User: I have an antibody Fv against the beta-galactosidase C-terminal domain-containing protein from Planctomycetota. HC and LC are the heavy and light chains, each numbered sequentially.
Target: MIEEGTWAWLEIGESDLFAGPLPESVACSAFANRELYLVLANYGQAPASVETSGKYVPVAEPSAAGATRWDLEARSLRILRRCDV
Starting Fv, the first baseline: VH: EVQLQESGPSLVKPSQTLSLTCSVTGDSITKVSNNWIRKFPGNKLEYMGYILVVGYALYNPSLKSRISITRDTSKNQYYLQLNSVTTEDTATYYCARGRRVYGLQYWGQGTTLTVSS VL: DVLMTQTPLSLPVSLGDQASISCRSSQSLVYSNGNNYLEWYLQKPGQSPKLLIYKASNRASGVPDRFSGSGSGTDFTLKISRVEAEDLGVYYCFQNYDFPYTFGAGTKLELK

Structure prediction before any mutation:
Amino acid sequence: MIEEGTWAWLEIGESDLFAGPLPESVACSAFANRELYLVLANYGQAPASVETSGKYVPVAEPSAAGATRWDLEARSLRILRRCDV
Amino acid sequence: EVQLQESGPSLVKPSQTLSLTCSVTGDSITKVSNNWIRKFPGNKLEYMGYILVVGYALYNPSLKSRISITRDTSKNQYYLQLNSVTTEDTATYYCARGRRVYGLQYWGQGTTLTVSS
Amino acid sequence: DVLMTQTPLSLPVSLGDQASISCRSSQSLVYSNGNNYLEWYLQKPGQSPKLLIYKASNRASGVPDRFSGSGSGTDFTLKISRVEAEDLGVYYCFQNYDFPYTFGAGTKLELK
């Protein structure tokens, strides 16, 4: 169960969790317990890209190499976990 | 104007726990990430860790089981705890903050900790 | 961890000289957005570190234009076009690209 983040989602999108502004069609939620999770949702009709500050892996691919660039298909969602160092 | 001030003991015995406070005035600690850095004798700097705007902390693996960074948003303070100190932890400790893309713009004046019997 | 190597470790100068400090990282510091997450700090005697440069080449607020940063990827340079007495101290490069973030060993800028 992912707990809700401690911040309003609009402030999270403009926070230093991201290396630049989120595309207008993308919303983010953050959930912090023992791990930090980001939920990135693209509500738009076109693909969008997001740059995170720091490296994440998709929760669906826990053995993937950490990345900072996240491509989101139109009307899609990704759940990411912050990589521990 | 934003100001940071470290406070805590100047002398701690080996095996004890160091506890430091960073008091922030002029801005909320929830707006940017807040950081701990230390400088060893000989001028080597070490980034110890930080606490993100969402309250999640990340720690340098060199300190992993010994370090804790927490905050109290109602007091506008954040904290460093370092367990099981040794003489190798003798250093000047700084708190610092800034938006990641703009660097660490604000630093406290530093507090010197000596670990000695 | 990303290793940050500064050269030289000591840089004796006369006031008015140009000074150049090199920083090399063991990994590229370029994010996919094109930015290099490399910073320069100066610590003067008895003071806290002060941010000079962020994103390799951008001067922080209040930093004189005699300071310039350049480089990309793994090789970075800080230049001071005319050294003044207030510029003396220890210069550090710092990467905030890959955690844990790391400093170079420092370059002491000092009078001959």
What does the starting interface look like?

Model: Everything here, poses and outcomes alike, is computed; none of these antibodies has been made or tested. The target site mixes an acidic loop around D16, a greasy patch (L17, A32, L36) and charged strand residues (E51, R69, R82). In the model, HC S33 hydrogen-bonds target D16 through both backbone and side chain. In CDR-H2, L52 and V53 rest against L17, Y56 covers A32, E35 and L36, and Y50 and L58 meet R82. In CDR-H3, R100 lies against S53 and V101 against A19. On the LC, Y31 touches T68, S32 and N33 meet E51, and D98 forms a salt bridge with K55.

User: Predict the outcome of HC Y56->R/LC P100->Q on complex formation with the target.

Model: Complex formation is predicted to be disfavoured, so the baseline stays. Y56, in CDR-H2, lies over target A32, E35 and L36, while P100, in CDR-L3, only grazes V85. The model gives no reliable placement for either new side chain. A likely factor is that arginine puts a charge where an aromatic ring had covered greasy A32 and L36, though the two changes are not separated.

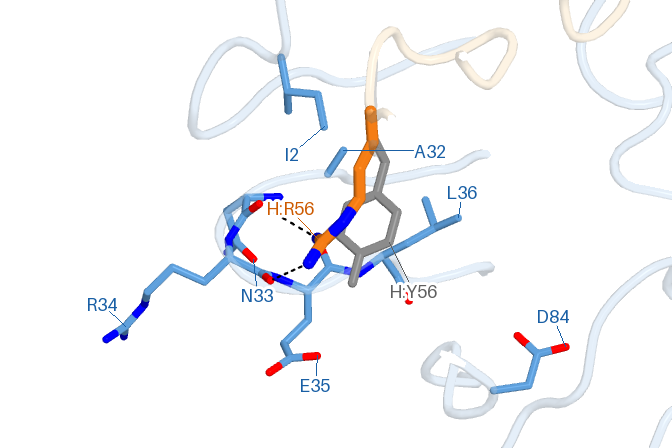
HC Y56->R near target A32, E35 and L36, with the old side chain in gray, the new one in orange and the target's residues in blue. Throughout, dashed lines are the polar contacts of just the one model drawn; only those that persist from model to model count as bonds in the text.

User: I need a binder at least as good as the baseline. Does HC Y56->F/LC Y101->N clear that bar?

Model: Yes, it is predicted to match it, without surpassing it; the baseline is unchanged. F56 still covers target A32, E35 and L36 and also reaches V85. LC Y101, in CDR-L3, has only a marginal contact with R82, and N101 has no lasting one. The ring at 56 seems to matter more than its hydroxyl.

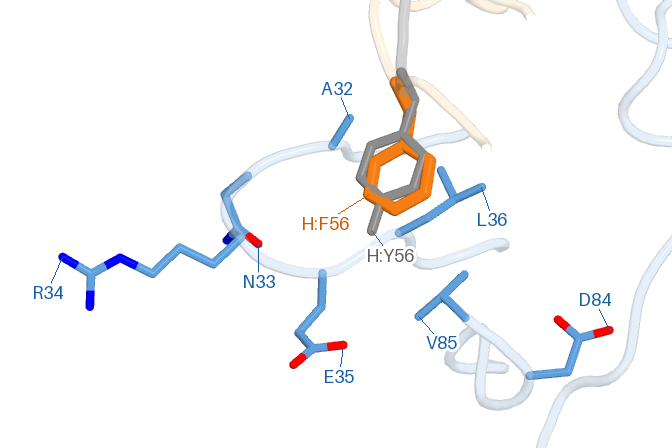
HC Y56->F beside target A32, E35, L36 and V85.

User: Is the HC V101->M/LC Y31->T variant predicted to strengthen or weaken binding?

Model: It is predicted to weaken it, and the baseline stands. V101, in CDR-H3, sits against target A19; Y31, in CDR-L1, sits against T68. Neither replacement is placed with confidence, so the contacts don't explain the loss or show which change causes it.

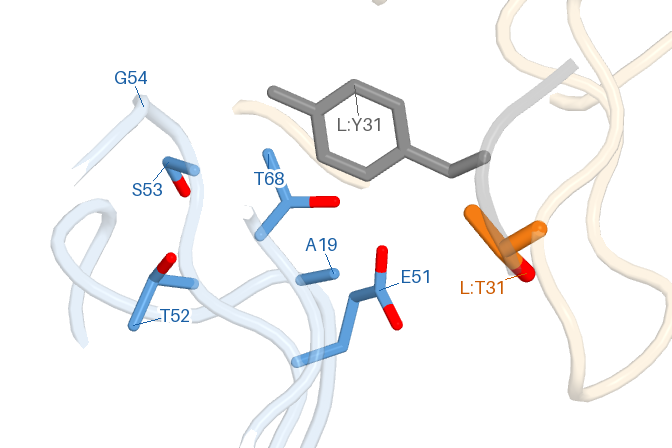
LC Y31->T near target E51, G54 and T68.

User: I only have budget for variants that improve binding. Does HC V53->L/V54->S/LC F99->V qualify?

Model: It doesn't; predicted binding drops sharply, and the baseline is kept. V53 rests on target L17. V54, its CDR-H2 neighbour, lightly touches several residues, including L17, A30, A32 and L36, and LC F99 brushes V85. The new contacts can't be read reliably. Polar serine is probably a poor substitute for valine in that greasy pocket, but three changes share the result.

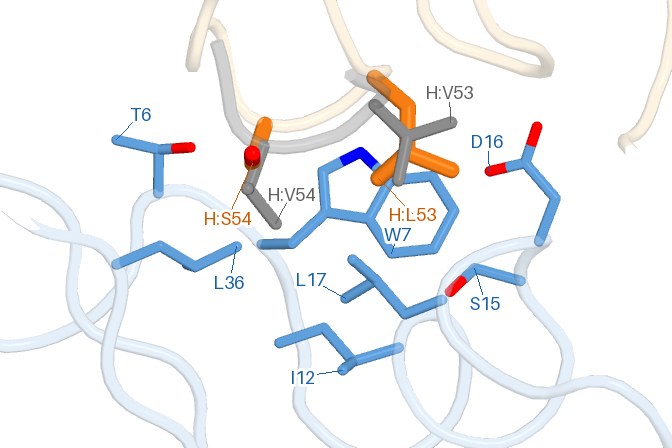
HC V53->L/V54->S laid onto the earlier design's pose, near target L17 and L36.

User: Predict the outcome of HC L58->A/LC S32->K on complex formation.

Model: Complex formation is predicted to be essentially unaffected, so the baseline doesn't move. L58, in CDR-H2, gives up its contact with target R82. S32, in CDR-L1, gives up a hydrogen bond to E51 and its contact with R69, and K32 finds no stable partner. Elsewhere, HC Y50 gains a hydrogen bond to D84 and L52 leans on R82, which may offset those losses.

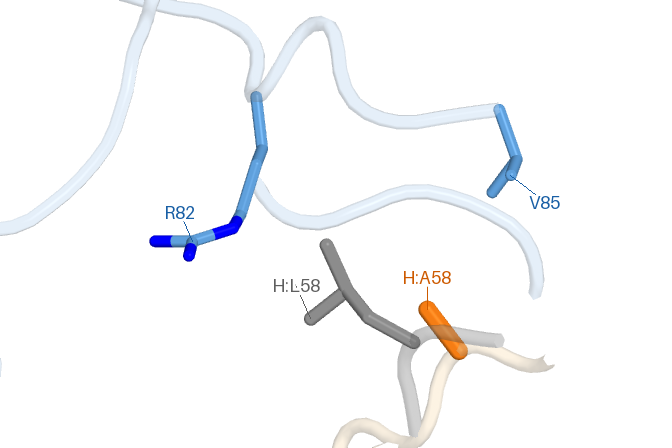
HC L58->A near target R82 and V85.

User: Does HC V54->F/LC Y31->E/S32->G hold up against the baseline?

Model: No, it is predicted to fall far short, and nothing is carried forward. Before the changes, V54 lightly touches the greasy patch around target L17 and L36, Y31 meets T68, and S32 bonds to E51 and lies against R69. None of the replacements has a dependable position. Phenylalanine is much larger than valine, so crowding at 54 is one possible reason; the LC changes may contribute too.

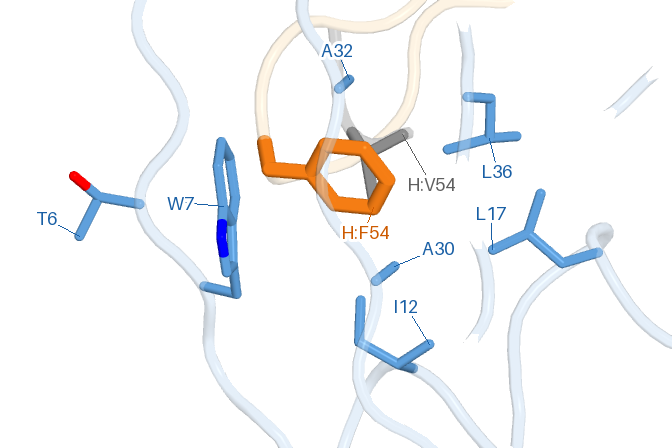
HC V54->F near target L17, A30, A32 and L36.

User: Would HC R100->Q/LC Y31->N strengthen or weaken binding?

Model: It is predicted to strengthen it, and both changes enter the baseline. R100, in CDR-H3, touches only target S53; Q100 keeps that contact, lies against D16 and hydrogen-bonds it through its backbone. Y31 trades its contact with T68 for hydrogen bonds to T68 and E51. Nearby, LC N33 gains hydrogen bonds to E51 and R69, and HC V101 reaches S53. The extra polar contacts plausibly help, but the gain belongs to the pair.

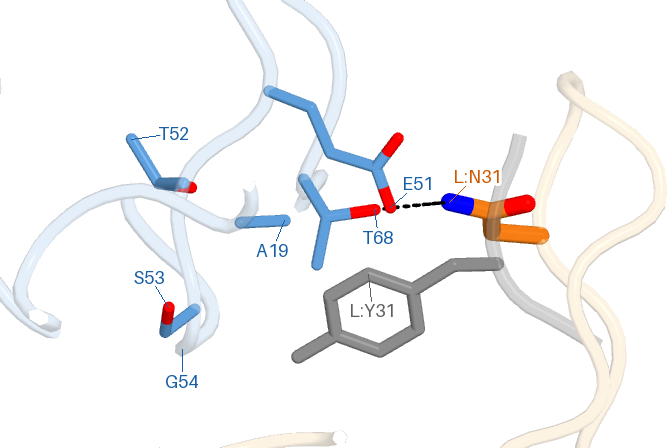
LC Y31->N near target E51, G54 and T68.

User: On the same budget, does HC Y50->H/V53->Y/V101->E qualify?

Model: It qualifies; predicted binding goes up, and all three changes join the baseline. H50 loses the hydrogen bond that Y50 made to target R82. V53 had rested on S15 and L17, whereas Y53 hydrogen-bonds D16 through its backbone. E101 keeps A19 but leaves S53. The whole pose shifts: L52 moves from L17 to D16, V54 settles on L17, and Q100 swaps its D16 contact for a hydrogen bond to S53. HC Y102 loses a bond to the A19 backbone. With gains and losses mixed, the contacts don't say which change helps.

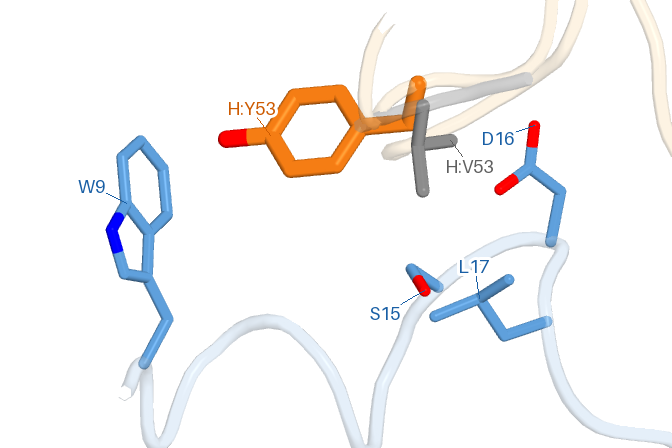
HC V53->Y near target S15, D16 and L17.

User: Predict the effect of HC K31->R/V54->Y on complex formation.

Model: Complex formation is predicted to be strongly disfavoured, so the baseline stays. K31, in CDR-H1, lies against target E11 and S15 and pairs backbone to backbone with D16; V54 rests on L17. The new side chains are not placed reliably. Arginine keeps lysine's positive charge, so the much bulkier tyrosine at 54 is the likelier problem, though this variant can't prove it.

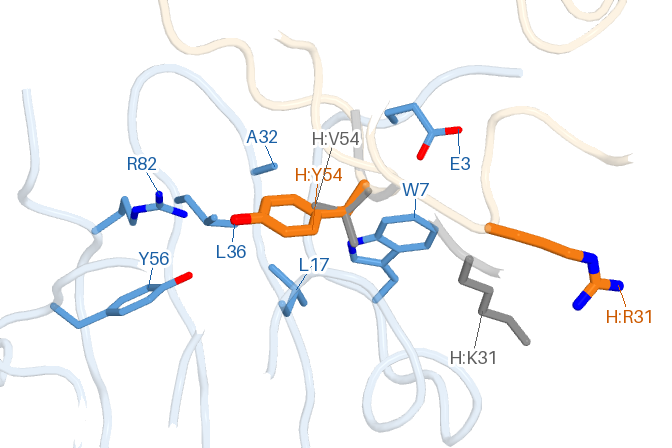
HC K31->R/V54->Y laid onto the earlier design's pose, near target E3, L17 and L36.

User: Does HC Y56->R/R99->N at least match the baseline?

Model: No, it is predicted to fall far short, leaving the baseline as it is. Y56 still covers target A32, E35 and L36. R99, in CDR-H3, uses its side chain to hydrogen-bond the backbone of S15 and F18, and it lies against S15 and acidic D16. Asparagine is shorter and uncharged, so it probably can't fill that role. Arginine at 56 may hurt as well, and neither new residue has a trustworthy pose.

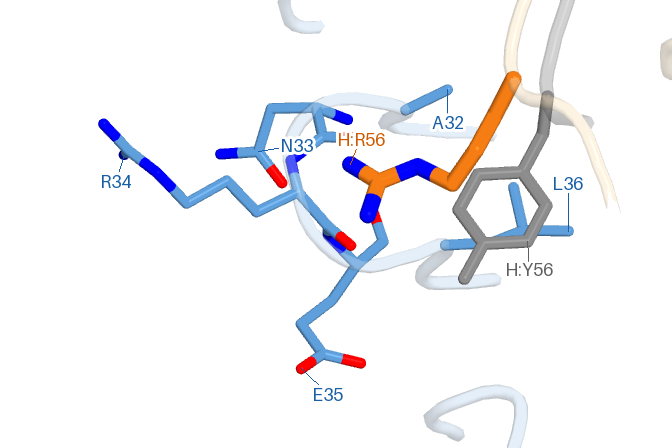
HC Y56->R laid onto the earlier design's pose, near target A32, E35 and L36.

User: What about LC N31->Y alone, which restores the starting residue? Stronger or weaker?

Model: Stronger, by prediction, and Y31 returns to the baseline. N31 bonds to and touches only target E51. Y31 spreads over A19, E51 and T68, and its side chain hydrogen-bonds the G54 backbone. LC N33 also gains a side-chain bond to the A19 backbone. The larger aromatic side chain probably covers more of the surface. As a single change, this one takes the credit, and it suggests N31 was not what helped when it arrived with Q100.

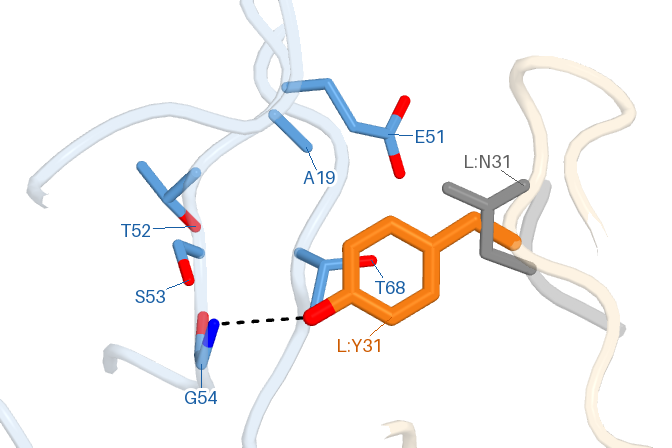
LC N31->Y near target A19, E51, G54 and T68.

User: Does HC Q100->R/E101->Q earn a place in a budget for improvements?

Model: It doesn't; predicted binding falls steeply, and the baseline holds. R100 looks busy: it touches target D16 and A19 and hydrogen-bonds S53 and the F18 backbone. Q101, however, leaves A19 and the G20 backbone for E14. The pose shifts, and although H50, L52 and Y53 pick up contacts with D16, L17 and E11, K31 loses its bonds to the E11 backbone and to D16, along with its S15 contact. Losing that K31 anchor is a plausible cause.

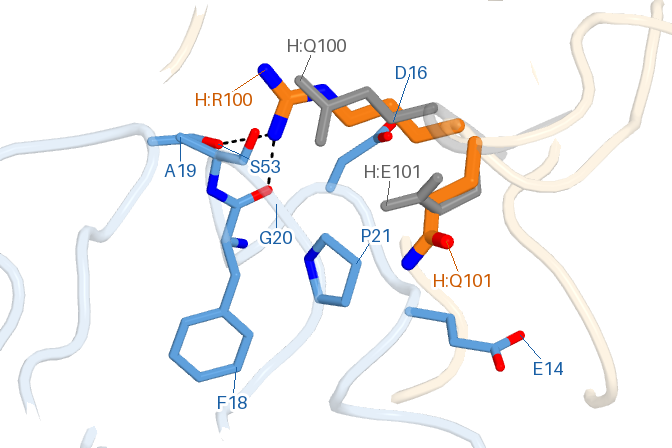
HC Q100->R/E101->Q, with the old binder laid onto the new pose, near target E14, D16, A19 and S53.

User: Predict the outcome of HC L58->E/E101->V.

Model: Complex formation is predicted to stay about the same, so the baseline is retained. L58 touches target R82 and D84; E58 forms a salt bridge with R82, as opposite charges should, and touches V85. V101 keeps A19 but loses the side-chain bond to the G20 backbone. Y53, V54 and Y56 gain contacts with S15, L36 and R82, while S33 loses its side-chain bond to D16. Gains and losses appear to balance.

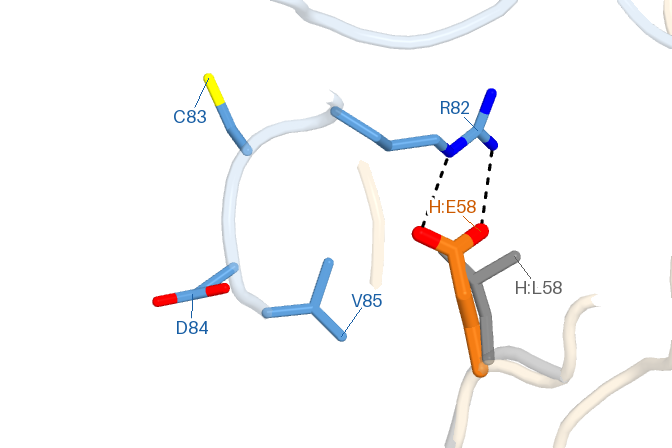
HC L58->E near target R82, D84 and V85.

User: Is HC V54->L/Y56->A/LC Y31->N as good as the baseline?

Model: No, it is predicted to be far worse, and the baseline remains. V54 rests on target L17, Y56 covers A32, E35 and L36, and LC Y31 spans A19, E51 and T68 while bonding to the G54 backbone. The model can't place the replacements confidently. Alanine is too small to replace the ring at 56, a probable contributor among three changes.

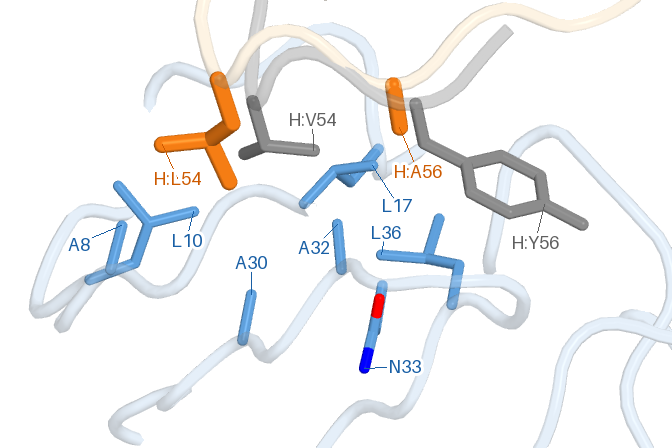
HC V54->L/Y56->A near target L17, A32 and L36.

User: Does HC S33->M/L52->W/LC F99->W strengthen or weaken binding?

Model: It is predicted to weaken it severely, so the baseline carries on. S33 hydrogen-bonds target D16 through backbone and side chain, L52 lies against D16, and LC F99 lies against D84. No replacement has a clear pose. Methionine's side chain can't renew serine's hydrogen bond, which may be part of the loss; the tryptophans can't be judged separately.

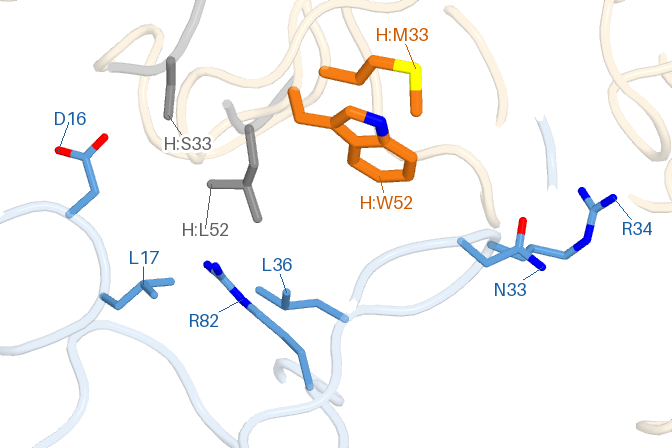
HC S33->M/L52->W near target D16, L17 and R82.

User: Does HC L52->H, on its own, qualify as an improvement?

Model: It doesn't; predicted binding goes down heavily, and L52 stays in the baseline. H52 keeps target D16 and even adds L17, and R99 reaches E14. Yet K31 loses its bonds to D16 and the E11 backbone and its contact with S15. The local contacts don't explain the drop; the lost K31 anchor might.

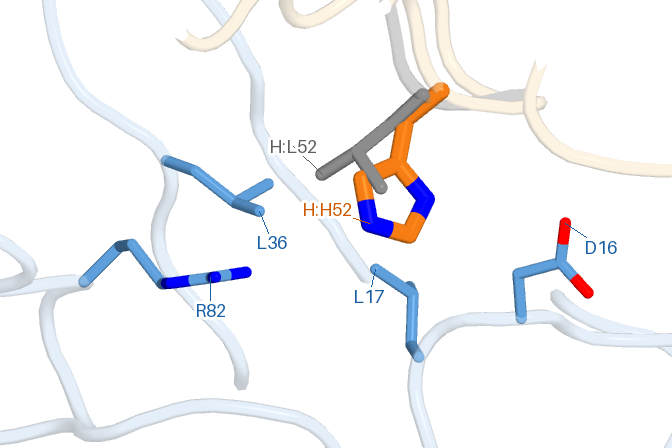
HC L52->H near target D16, L17 and R82.

User: Predict the outcome of HC L52->I/Y53->R/LC N33->D.

Model: Complex formation is predicted to be strongly disfavoured, and the baseline stays. L52 touches target D16, Y53 hydrogen-bonds D16 through its backbone, and LC N33 bonds to the A19 backbone and lies against E51. The new poses are too uncertain to interpret. Aspartate would bring a negative charge close to E51, a likely penalty, but the HC changes could matter equally.

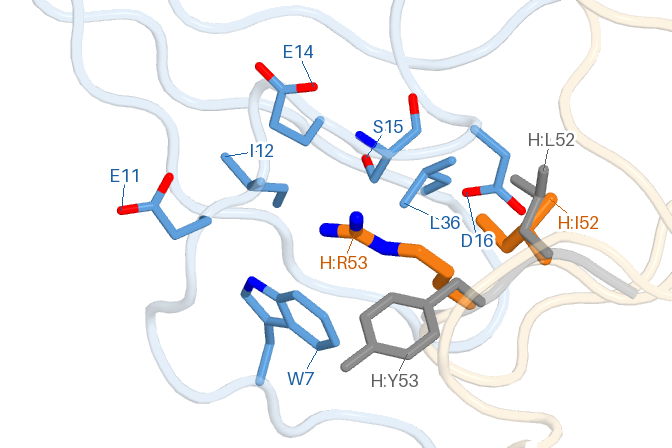
HC L52->I/Y53->R laid onto the earlier design's pose, near target E11, E14 and D16.

User: Can HC L52->Y/Y56->F match the baseline?

Model: No, it is predicted to fall short, so the baseline is unchanged. Y52 gains target L17 and L36 and a hydrogen bond to R82 while keeping D16, and F56 retains all of Y56's contacts. But K31 loses its bond to the E11 backbone, R99 leaves S15 and E101 leaves A19. The larger side chain at 52 may gain contacts at its neighbours' expense.

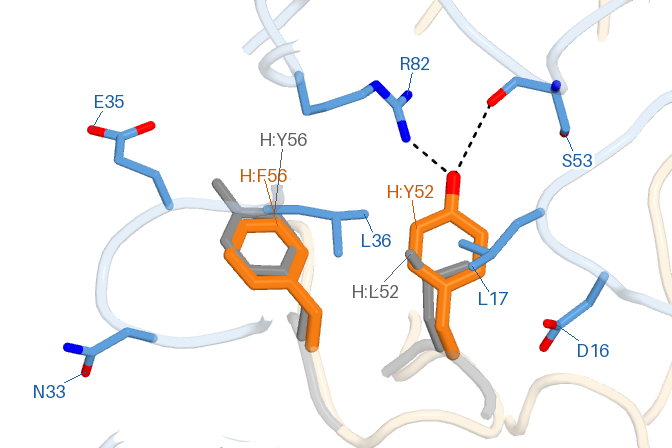
HC L52->Y/Y56->F near target D16, L17, L36 and R82.

User: Which design is the overall best?

Model: The baseline set by LC N31->Y. It carries HC Y50->H/V53->Y/R100->Q/V101->E, and its LC is identical to the starting one. It is predicted to bind far better than the start.
Final Fv: VH: EVQLQESGPSLVKPSQTLSLTCSVTGDSITKVSNNWIRKFPGNKLEYMGHILYVGYALYNPSLKSRISITRDTSKNQYYLQLNSVTTEDTATYYCARGRQEYGLQYWGQGTTLTVSS VL: DVLMTQTPLSLPVSLGDQASISCRSSQSLVYSNGNNYLEWYLQKPGQSPKLLIYKASNRASGVPDRFSGSGSGTDFTLKISRVEAEDLGVYYCFQNYDFPYTFGAGTKLELK

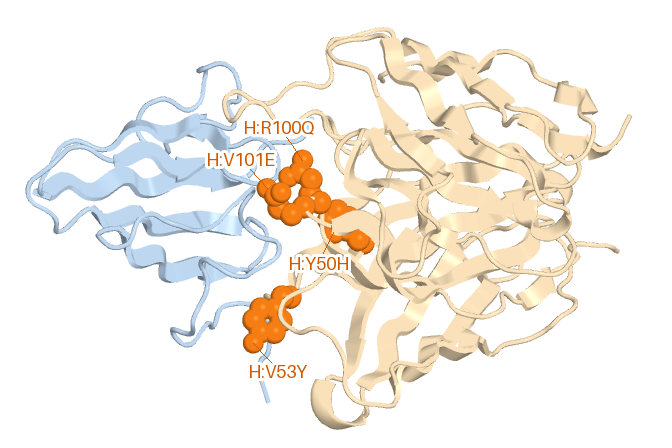
The whole final complex, with the target in pale blue, the binder in pale orange and the side chains that differ from the start as orange spheres.

User: So what does this target want from a binder?

Model: The predictions favor anchoring the acidic loop first. HC K31, S33 and R99 hold target E11, S15, D16 and F18 through hydrogen bonds and positive charge, and variants that disturb these anchors tend to fall.

Beside them, CDR-H2 needs a close greasy fit. Keep L52: histidine alone is predicted to be very costly, and isoleucine, tryptophan and tyrosine all appear in losing combinations. Keep V54 too, since serine, leucine, phenylalanine and tyrosine each appear in steep losses, though never alone. Position 56 favors an aromatic ring over A32 and L36: phenylalanine is tolerated in one pairing, while arginine and alanine appear only in losses. Position 58 looks forgiving, as alanine and glutamate both come out level in pairs.

In CDR-H3, Q100 looks preferable to arginine, though both comparisons include other changes. At 101, glutamate arrives with a gain and valine later holds level, while methionine and glutamine sit in losing pairs. H50 and Y53 come with that same gain, so their separate worth is unknown.

On the LC, Y31 is the clearest choice, beating asparagine on its own in the improved background. N33 suits the A19 backbone and E51, where added negative charge is risky. S32 bonds to E51, but lysine there is tolerated in one pair. D98 pairs with K55 and is never varied, so keeping it is the cautious choice.

Above all, avoid judging a change by its own new contacts: R100, H52 and Y52 all gain some while the predicted binding falls.